User: The target is an anti-sigma factor antagonist from Sporosarcina.

Target sequence: MADIEILDNGILVATLRGELDNHKANRIRTQISASIFTGQVRAVIWNLEGLGFMDSAGIGLILGRMRDLAPTGGETLILNPSTTMEKIFNFSGLGPNIRHCTVDMAIGEIGGVLHEQ

Starting minibinder: SLESKEALMRYFRREYGASEVELRLAKGLYNYLARRAEEAKDSEEEKEELREEIREEIRRVEKNKKLKNPDIPLWRKPNLFLLRKFLKAI

Folding the sequences together gives this model.
């Protein structure tokens, strides 16, 4: 199950629970990509605390949205991955994007960066 | 011996046409592998464990290049280059 919430400041929070299968990944990809390309979304937080399994399609989902955000310099945070998933993210070069914190703390981190002009 | 991180990033931009996102991912992987190698430097057992993890990642990346996934090619060339260079250096 996946819940997507877009905040007024352009931060999208994707909460992934259970298993991420191909159908879920494709739906999430389409929805988030559309929101980025319309200018509605400027940063993405992936909340993985409740996620039990993710394969290469899930890694691709995250990487692809980072590519979508690149033109605006948008940030990506990956919250609370399992130990197994954290190793996979590190081998994909995503270590700098990992946080072990609440969603509210992550929102504050991105909001603080956006206010530091 | 390994080239410097900065030299490798210039190489990836010039020779692979790496985008800014790909370069950020390559820097993240470089830093991770360098840290893991430093942590293992005094233990052959830990070095061999790291080598096997790198071999497994290379196999996974090579298997994935056969998949029709628009997002997967984003990080394949620089990541494979780094994995292979570190495997030889460790």

All structures and binding outcomes here are predicted, and none is measured.

Relative to the starting design, our reference, is the L25G, I72M mutant a tighter or a looser binder?

Reply: Far looser, by prediction. The binder's Leu25, in helix 2, rests against the target's Leu63 and Leu94, contacts that glycine loses. Its loop residue Ile72 only grazes target Ser56, and methionine finds no steady partner. The binder shifts, breaking its Glu53 salt bridge to target Lys87. Glycine may leave a gap and destabilize the helix, but neither swap is tested alone.

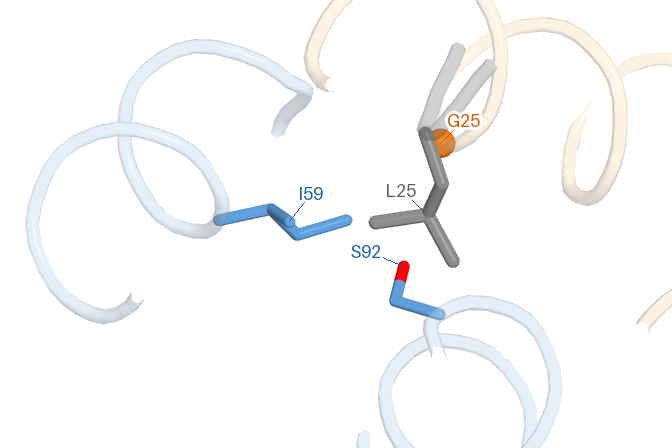
L25G near target Ile59 and Ser92, with the old binder laid onto the new pose, the old side chain gray, the new one orange and target residues blue. Each close-up shows one of several predicted models, with close polar atoms joined by dashes; only those that persist from model to model count as bonds in the text.

User: True or false: E57I makes the binder weaker.

Reply: True, it is predicted to become much weaker. Glu57, in binder helix 3, lies against target Phe91. With isoleucine, no reliable binding arrangement emerges. A side chain branched near the backbone may fit poorly here.

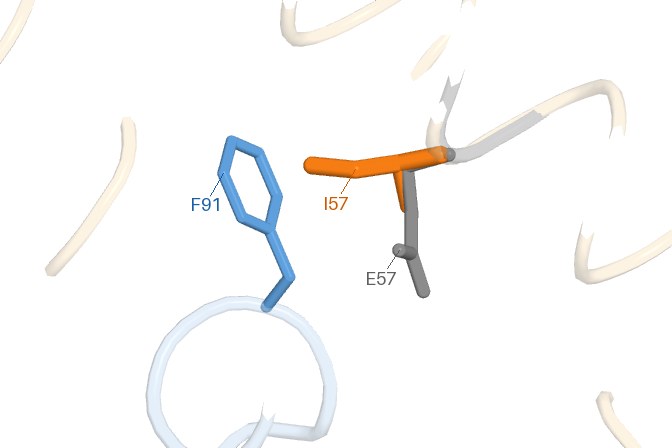
E57I beside target Phe91, with the mutant laid onto the earlier pose.

User: In the model, does L29Y with E53N tighten or loosen the complex?

Reply: It loosens the modelled complex greatly, leaving the binder's placement uncertain. Binder Leu29 in helix 2 and Glu53 in helix 3 both touch target Phe91, and Glu53 pairs with target Lys87. Tyrosine adds bulk and asparagine removes the charge, so either could be responsible.

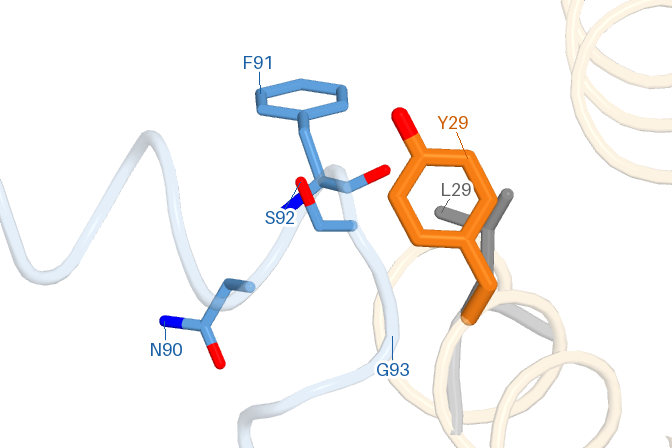
L29Y on the earlier pose, with target Asn90, Phe91, Ser92 and Gly93.

User: Is the E57Q, N64M mutant tighter or looser than the reference?

Reply: Tighter in the prediction, so it becomes the reference. In binder helix 3, Gln57 keeps glutamate's contact with target Phe91. Met64 trades asparagine's hydrogen bond to target Ser56 for packing against Ser56 and Ile59, and binder Arg60 now meets target Ile88. Methionine's flexible, nonpolar chain plausibly suits Ile59, though the credit belongs to the pair.

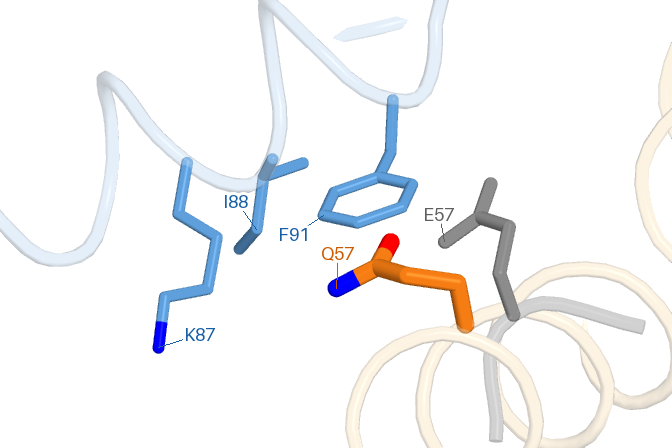
E57Q with target Lys87, Ile88 and Phe91.

User: True or false: E53W weakens binding.

Reply: True, predicted binding falls sharply, and the mutant cannot be placed with confidence. Tryptophan cannot reproduce binder Glu53's salt bridge to target Lys87, and its large ring may crowd target Phe91.

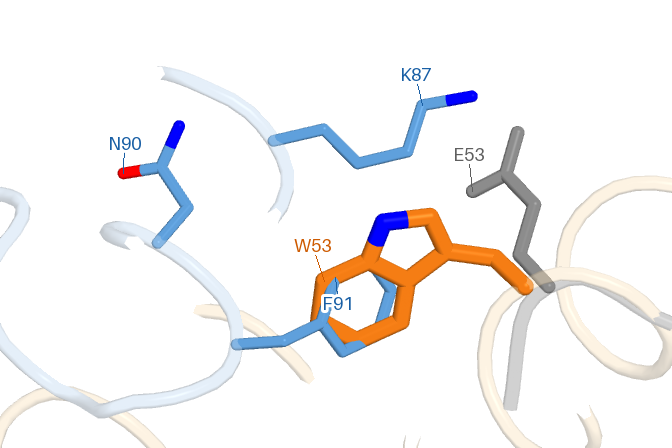
E53W on the earlier pose, with target Lys87, Asn90 and Phe91.

User: Does R60E tighten or loosen the complex?

Reply: Neither; modelled binding is about the same, and the reference keeps Arg60. Glutamate at this helix 3 position gives up the contact with target Ile88, suggesting that the contact contributes little.

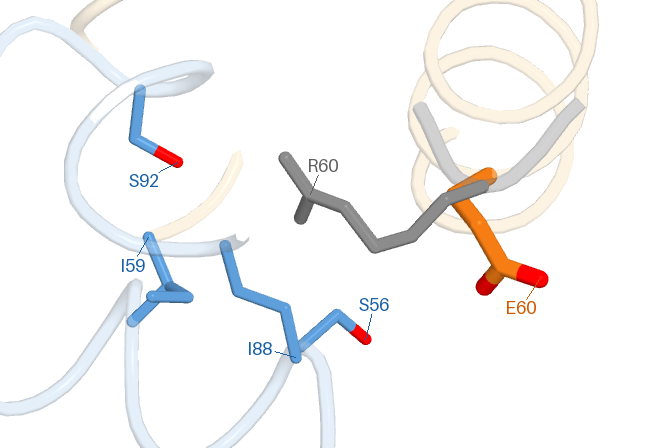
R60E with target Ser56, Ile59, Ile88 and Ser92.

User: Relative to the reference, is L25V tighter or looser?

Reply: Tighter, as computed, and this mutant is the new reference. Binder Leu25 touches target Leu63, Met66 and Leu94, whereas valine sits against target Gly93. Binder Asp71 also loses its salt bridge to target Arg29, and binder Leu83 leaves target Phe91. A compact side chain may fit well beside glycine, but the contacts alone do not explain the gain.

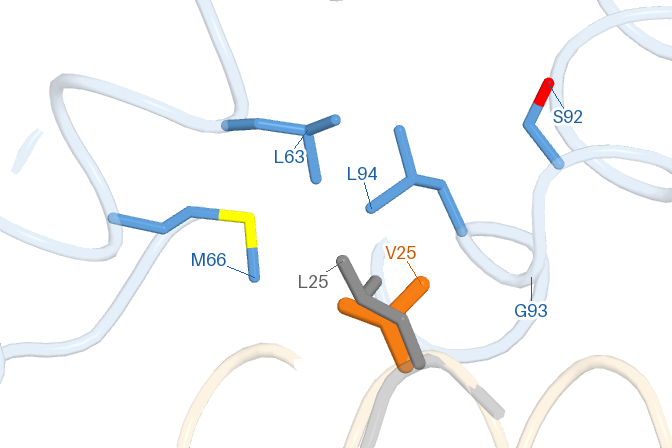
L25V with target Leu63, Met66, Gly93 and Leu94.

User: True or false: W75H makes a weaker binder.

Reply: True, it is expected to be weaker. Trp75, in binder helix 4, covers target Ile59, Leu63 and Ser92 and hydrogen-bonds to the Ser92 backbone. Histidine retains only Leu63, and binder Ile72 loses touch with target Gly60. The smaller, more polar ring probably cannot span this largely nonpolar patch.

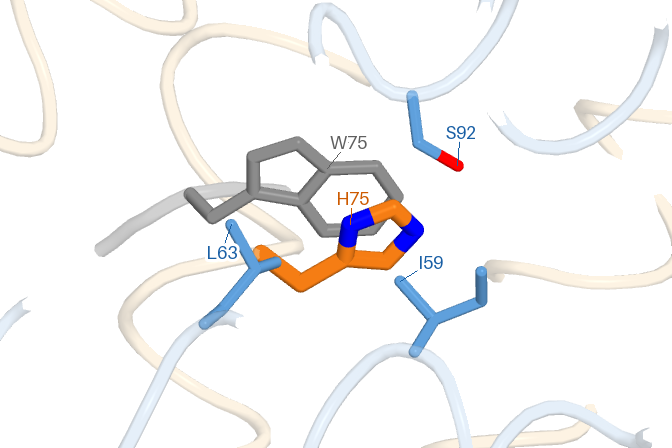
W75H with target Ile59, Leu63 and Ser92.

User: Does L29W with L67T tighten or loosen the complex?

Reply: It loosens the predicted complex severely. Binder Trp29 still touches target Phe91 and adds a hydrogen bond between their backbones, while Thr67 loses the loop leucine's contact with target Ser56. The binder moves: its Val21 and Arg24 gain contacts around target Leu63, Met66 and Arg67, but its Val25, Tyr32 and Leu33 leave target Gly93, Asn90 and Phe91, respectively. Tryptophan may lever helix 2 aside, although the loop swap could contribute.

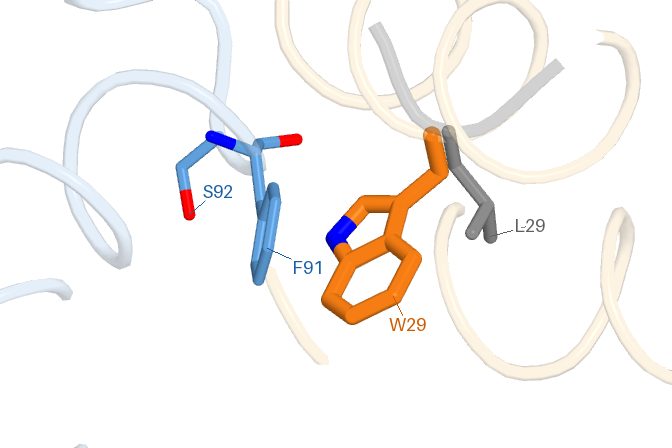
L29W with target Phe91 and Ser92, the old binder laid onto the new pose.

User: Is the Q57Y, M64L mutant a tighter or a looser binder?

Reply: Looser, by prediction. Binder Tyr57 keeps target Phe91 and also reaches Ile88. However, Leu64 holds target Ser56 without methionine's contact to Ile59, and binder Leu67 slips off Ser56. Leucine's shorter reach may matter, but the swaps' effects cannot be separated.

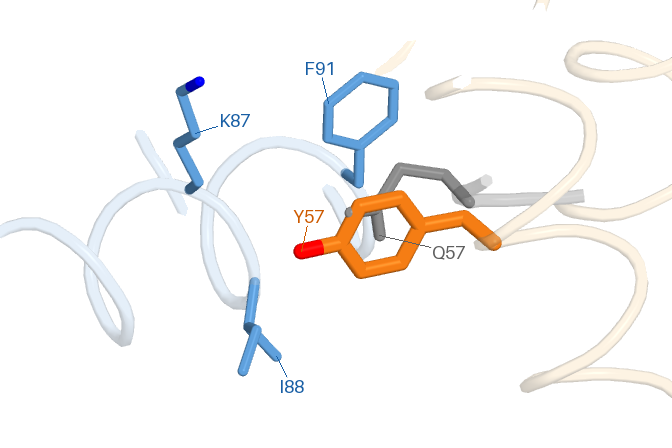
Q57Y with target Lys87, Ile88 and Phe91.

User: True or false: E46K weakens binding.

Reply: False; predicted binding barely shifts, and the swap is not kept. Neither side chain at this helix 3 position steadily touches the target, which may be why reversing the charge is tolerated. Binder Val21 picks up target Arg67 without evident benefit.

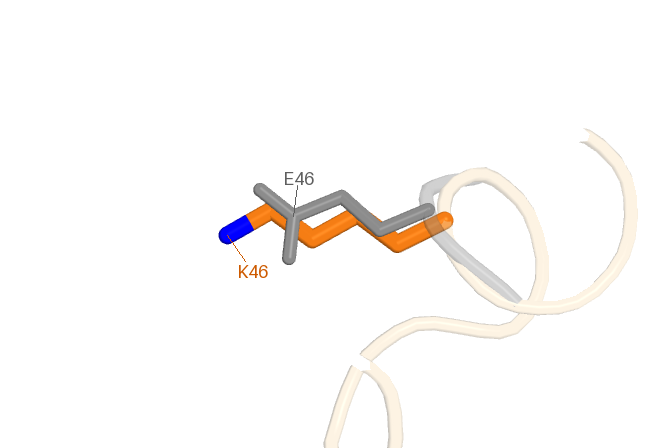
E46K, with no target residue close enough to draw.

User: In the model, does E53N with M64K tighten or loosen the complex?

Reply: It loosens the modelled complex drastically, leaving no dependable docking. Binder position 53 loses the charge that pairs with target Lys87, while position 64 gains one where methionine meets target Ser56 and nonpolar Ile59. Both are plausible causes.

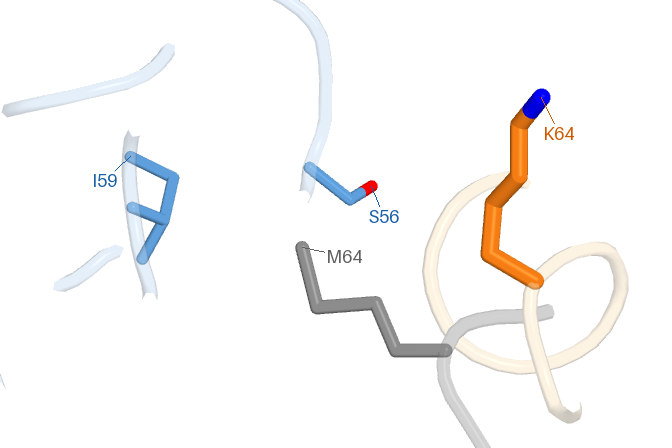
M64K on the earlier pose, with target Ser56 and Ile59.

User: Is E3P tighter or looser than the reference?

Reply: Neither; predicted affinity roughly matches the reference, which stays. Position 3 lies in a loop at the binder's N-terminus, with no lasting target contact before or after.

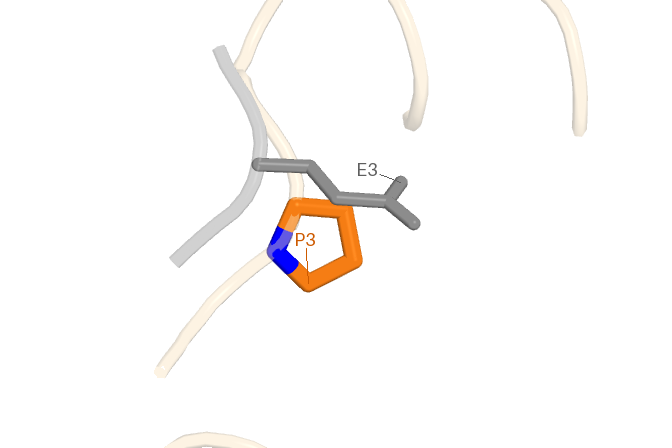
E3P, with no target residue near enough to show.

User: True or false: R36L makes the binder weaker.

Reply: True, it is computed to be far weaker, with no trustworthy placement. Arg36, in binder helix 2, only brushes target Phe91, so its target contacts do not explain a loss this large.

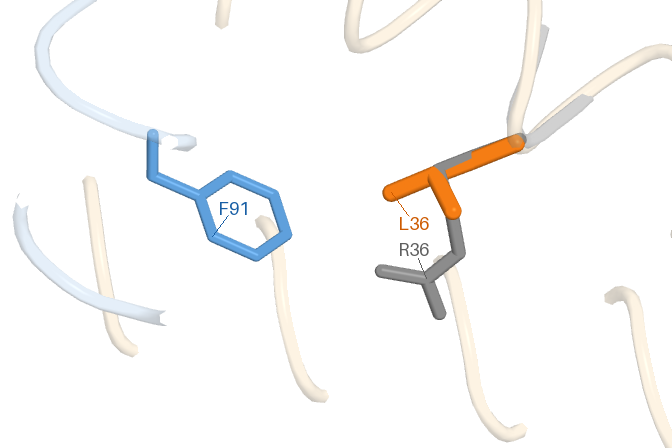
R36L on the earlier pose, beside target Phe91.

User: Does L33F with M64I tighten or loosen the complex?

Reply: It loosens it greatly in the prediction, and the binding geometry becomes uncertain. Leu33, in binder helix 2, adjoins target Phe91, where another ring may not fit. Isoleucine may also lack binder Met64's reach across target Ser56 and Ile59. Neither swap is isolated.

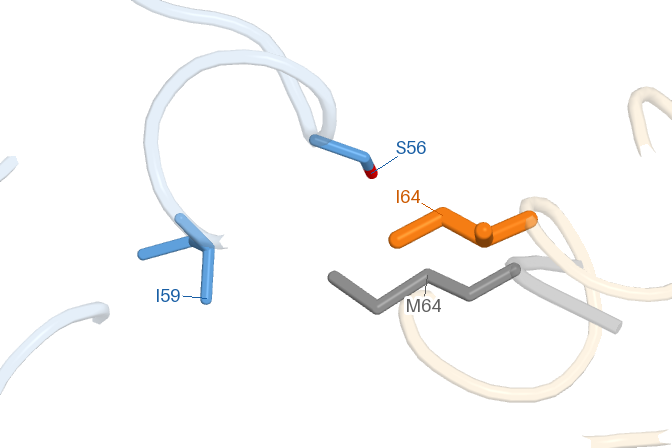
M64I on the earlier pose, with target Ser56 and Ile59.

User: Is the V25L, L67K mutant tighter or looser?

Reply: Neither; expected affinity is about level, so the reference stands. Binder Leu25 keeps target Gly93 and regains Leu63 and Leu94. Lys67 loses target Ser56, but binder Asn69 hydrogen-bonds to it, and binder Val21 reaches target Arg67. Meanwhile, the binder's Glu53 bridge to target Lys87 and its Ile72 contact with target Gly60 disappear. Gains and losses may cancel.

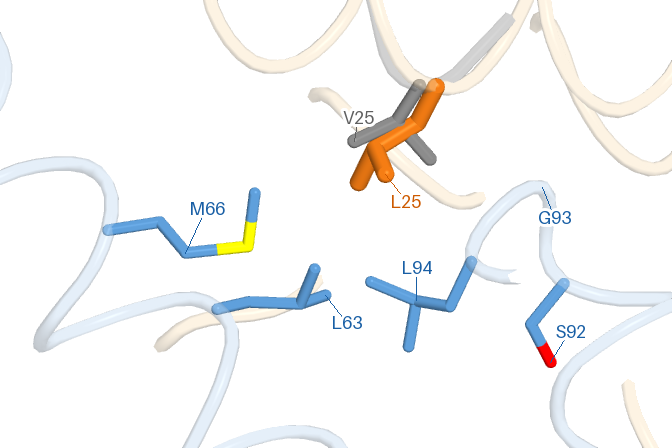
V25L with target Leu63, Met66, Gly93 and Leu94.

User: True or false: E22D weakens binding.

Reply: True, predicted binding is much weaker. Glu22, in binder helix 2, forms a salt bridge with target Arg67. Aspartate has the same charge but is one carbon shorter, and apparently cannot reach. The binder shifts, losing its Glu53 bridge to target Lys87, while its Leu67 and Ile72 leave target Ser56 and Gly60.

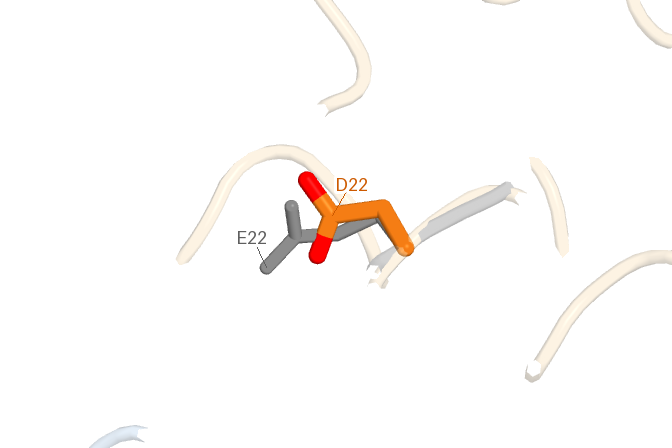
E22D, with the old binder laid onto the new pose and no target residue close enough to draw.

User: Which design is best overall?

Reply: The best predicted binder carries E57Q, N64M and L25V, and its modelled interface is confident.

Final sequence: SLESKEALMRYFRREYGASEVELRVAKGLYNYLARRAEEAKDSEEEKEELREEIREQIRRVEKMKKLKNPDIPLWRKPNLFLLRKFLKAI

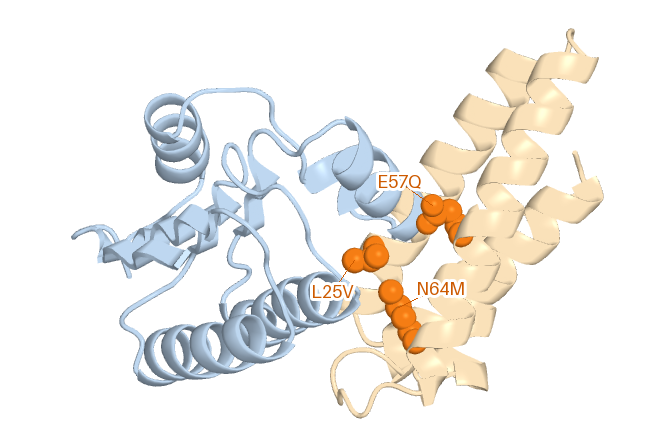
The final complex, with the target pale blue, the binder pale orange and side chains that differ from the start as orange spheres.

User: What does this target want from a binder?

Reply: The predictions favor surrounding target Phe91 with binder Leu29, Tyr32, Leu33, Glu53 and Gln57, with compact Val25 against target Gly93. The target's nonpolar Ile59 and Leu63 suit the broad ring of binder Trp75, which also hydrogen-bonds to the target backbone. Flexible Met64, favored together with Gln57, joins it at Ile59. Glutamates at binder positions 22 and 53 supply the charge and reach for target Arg67 and Lys87, though the Lys87 bridge appears dispensable in one mutant. Binder Arg36 is worth retaining, for unclear reasons.

The predictions disfavor aspartate at binder position 22, leucine at 36, tryptophan at 53, isoleucine at 57 and histidine at 75. With less certainty, because those swaps come in pairs, they also argue against glycine at 25, aromatic bulk at 29 or 33, asparagine at 53, and branched or charged replacements for Met64.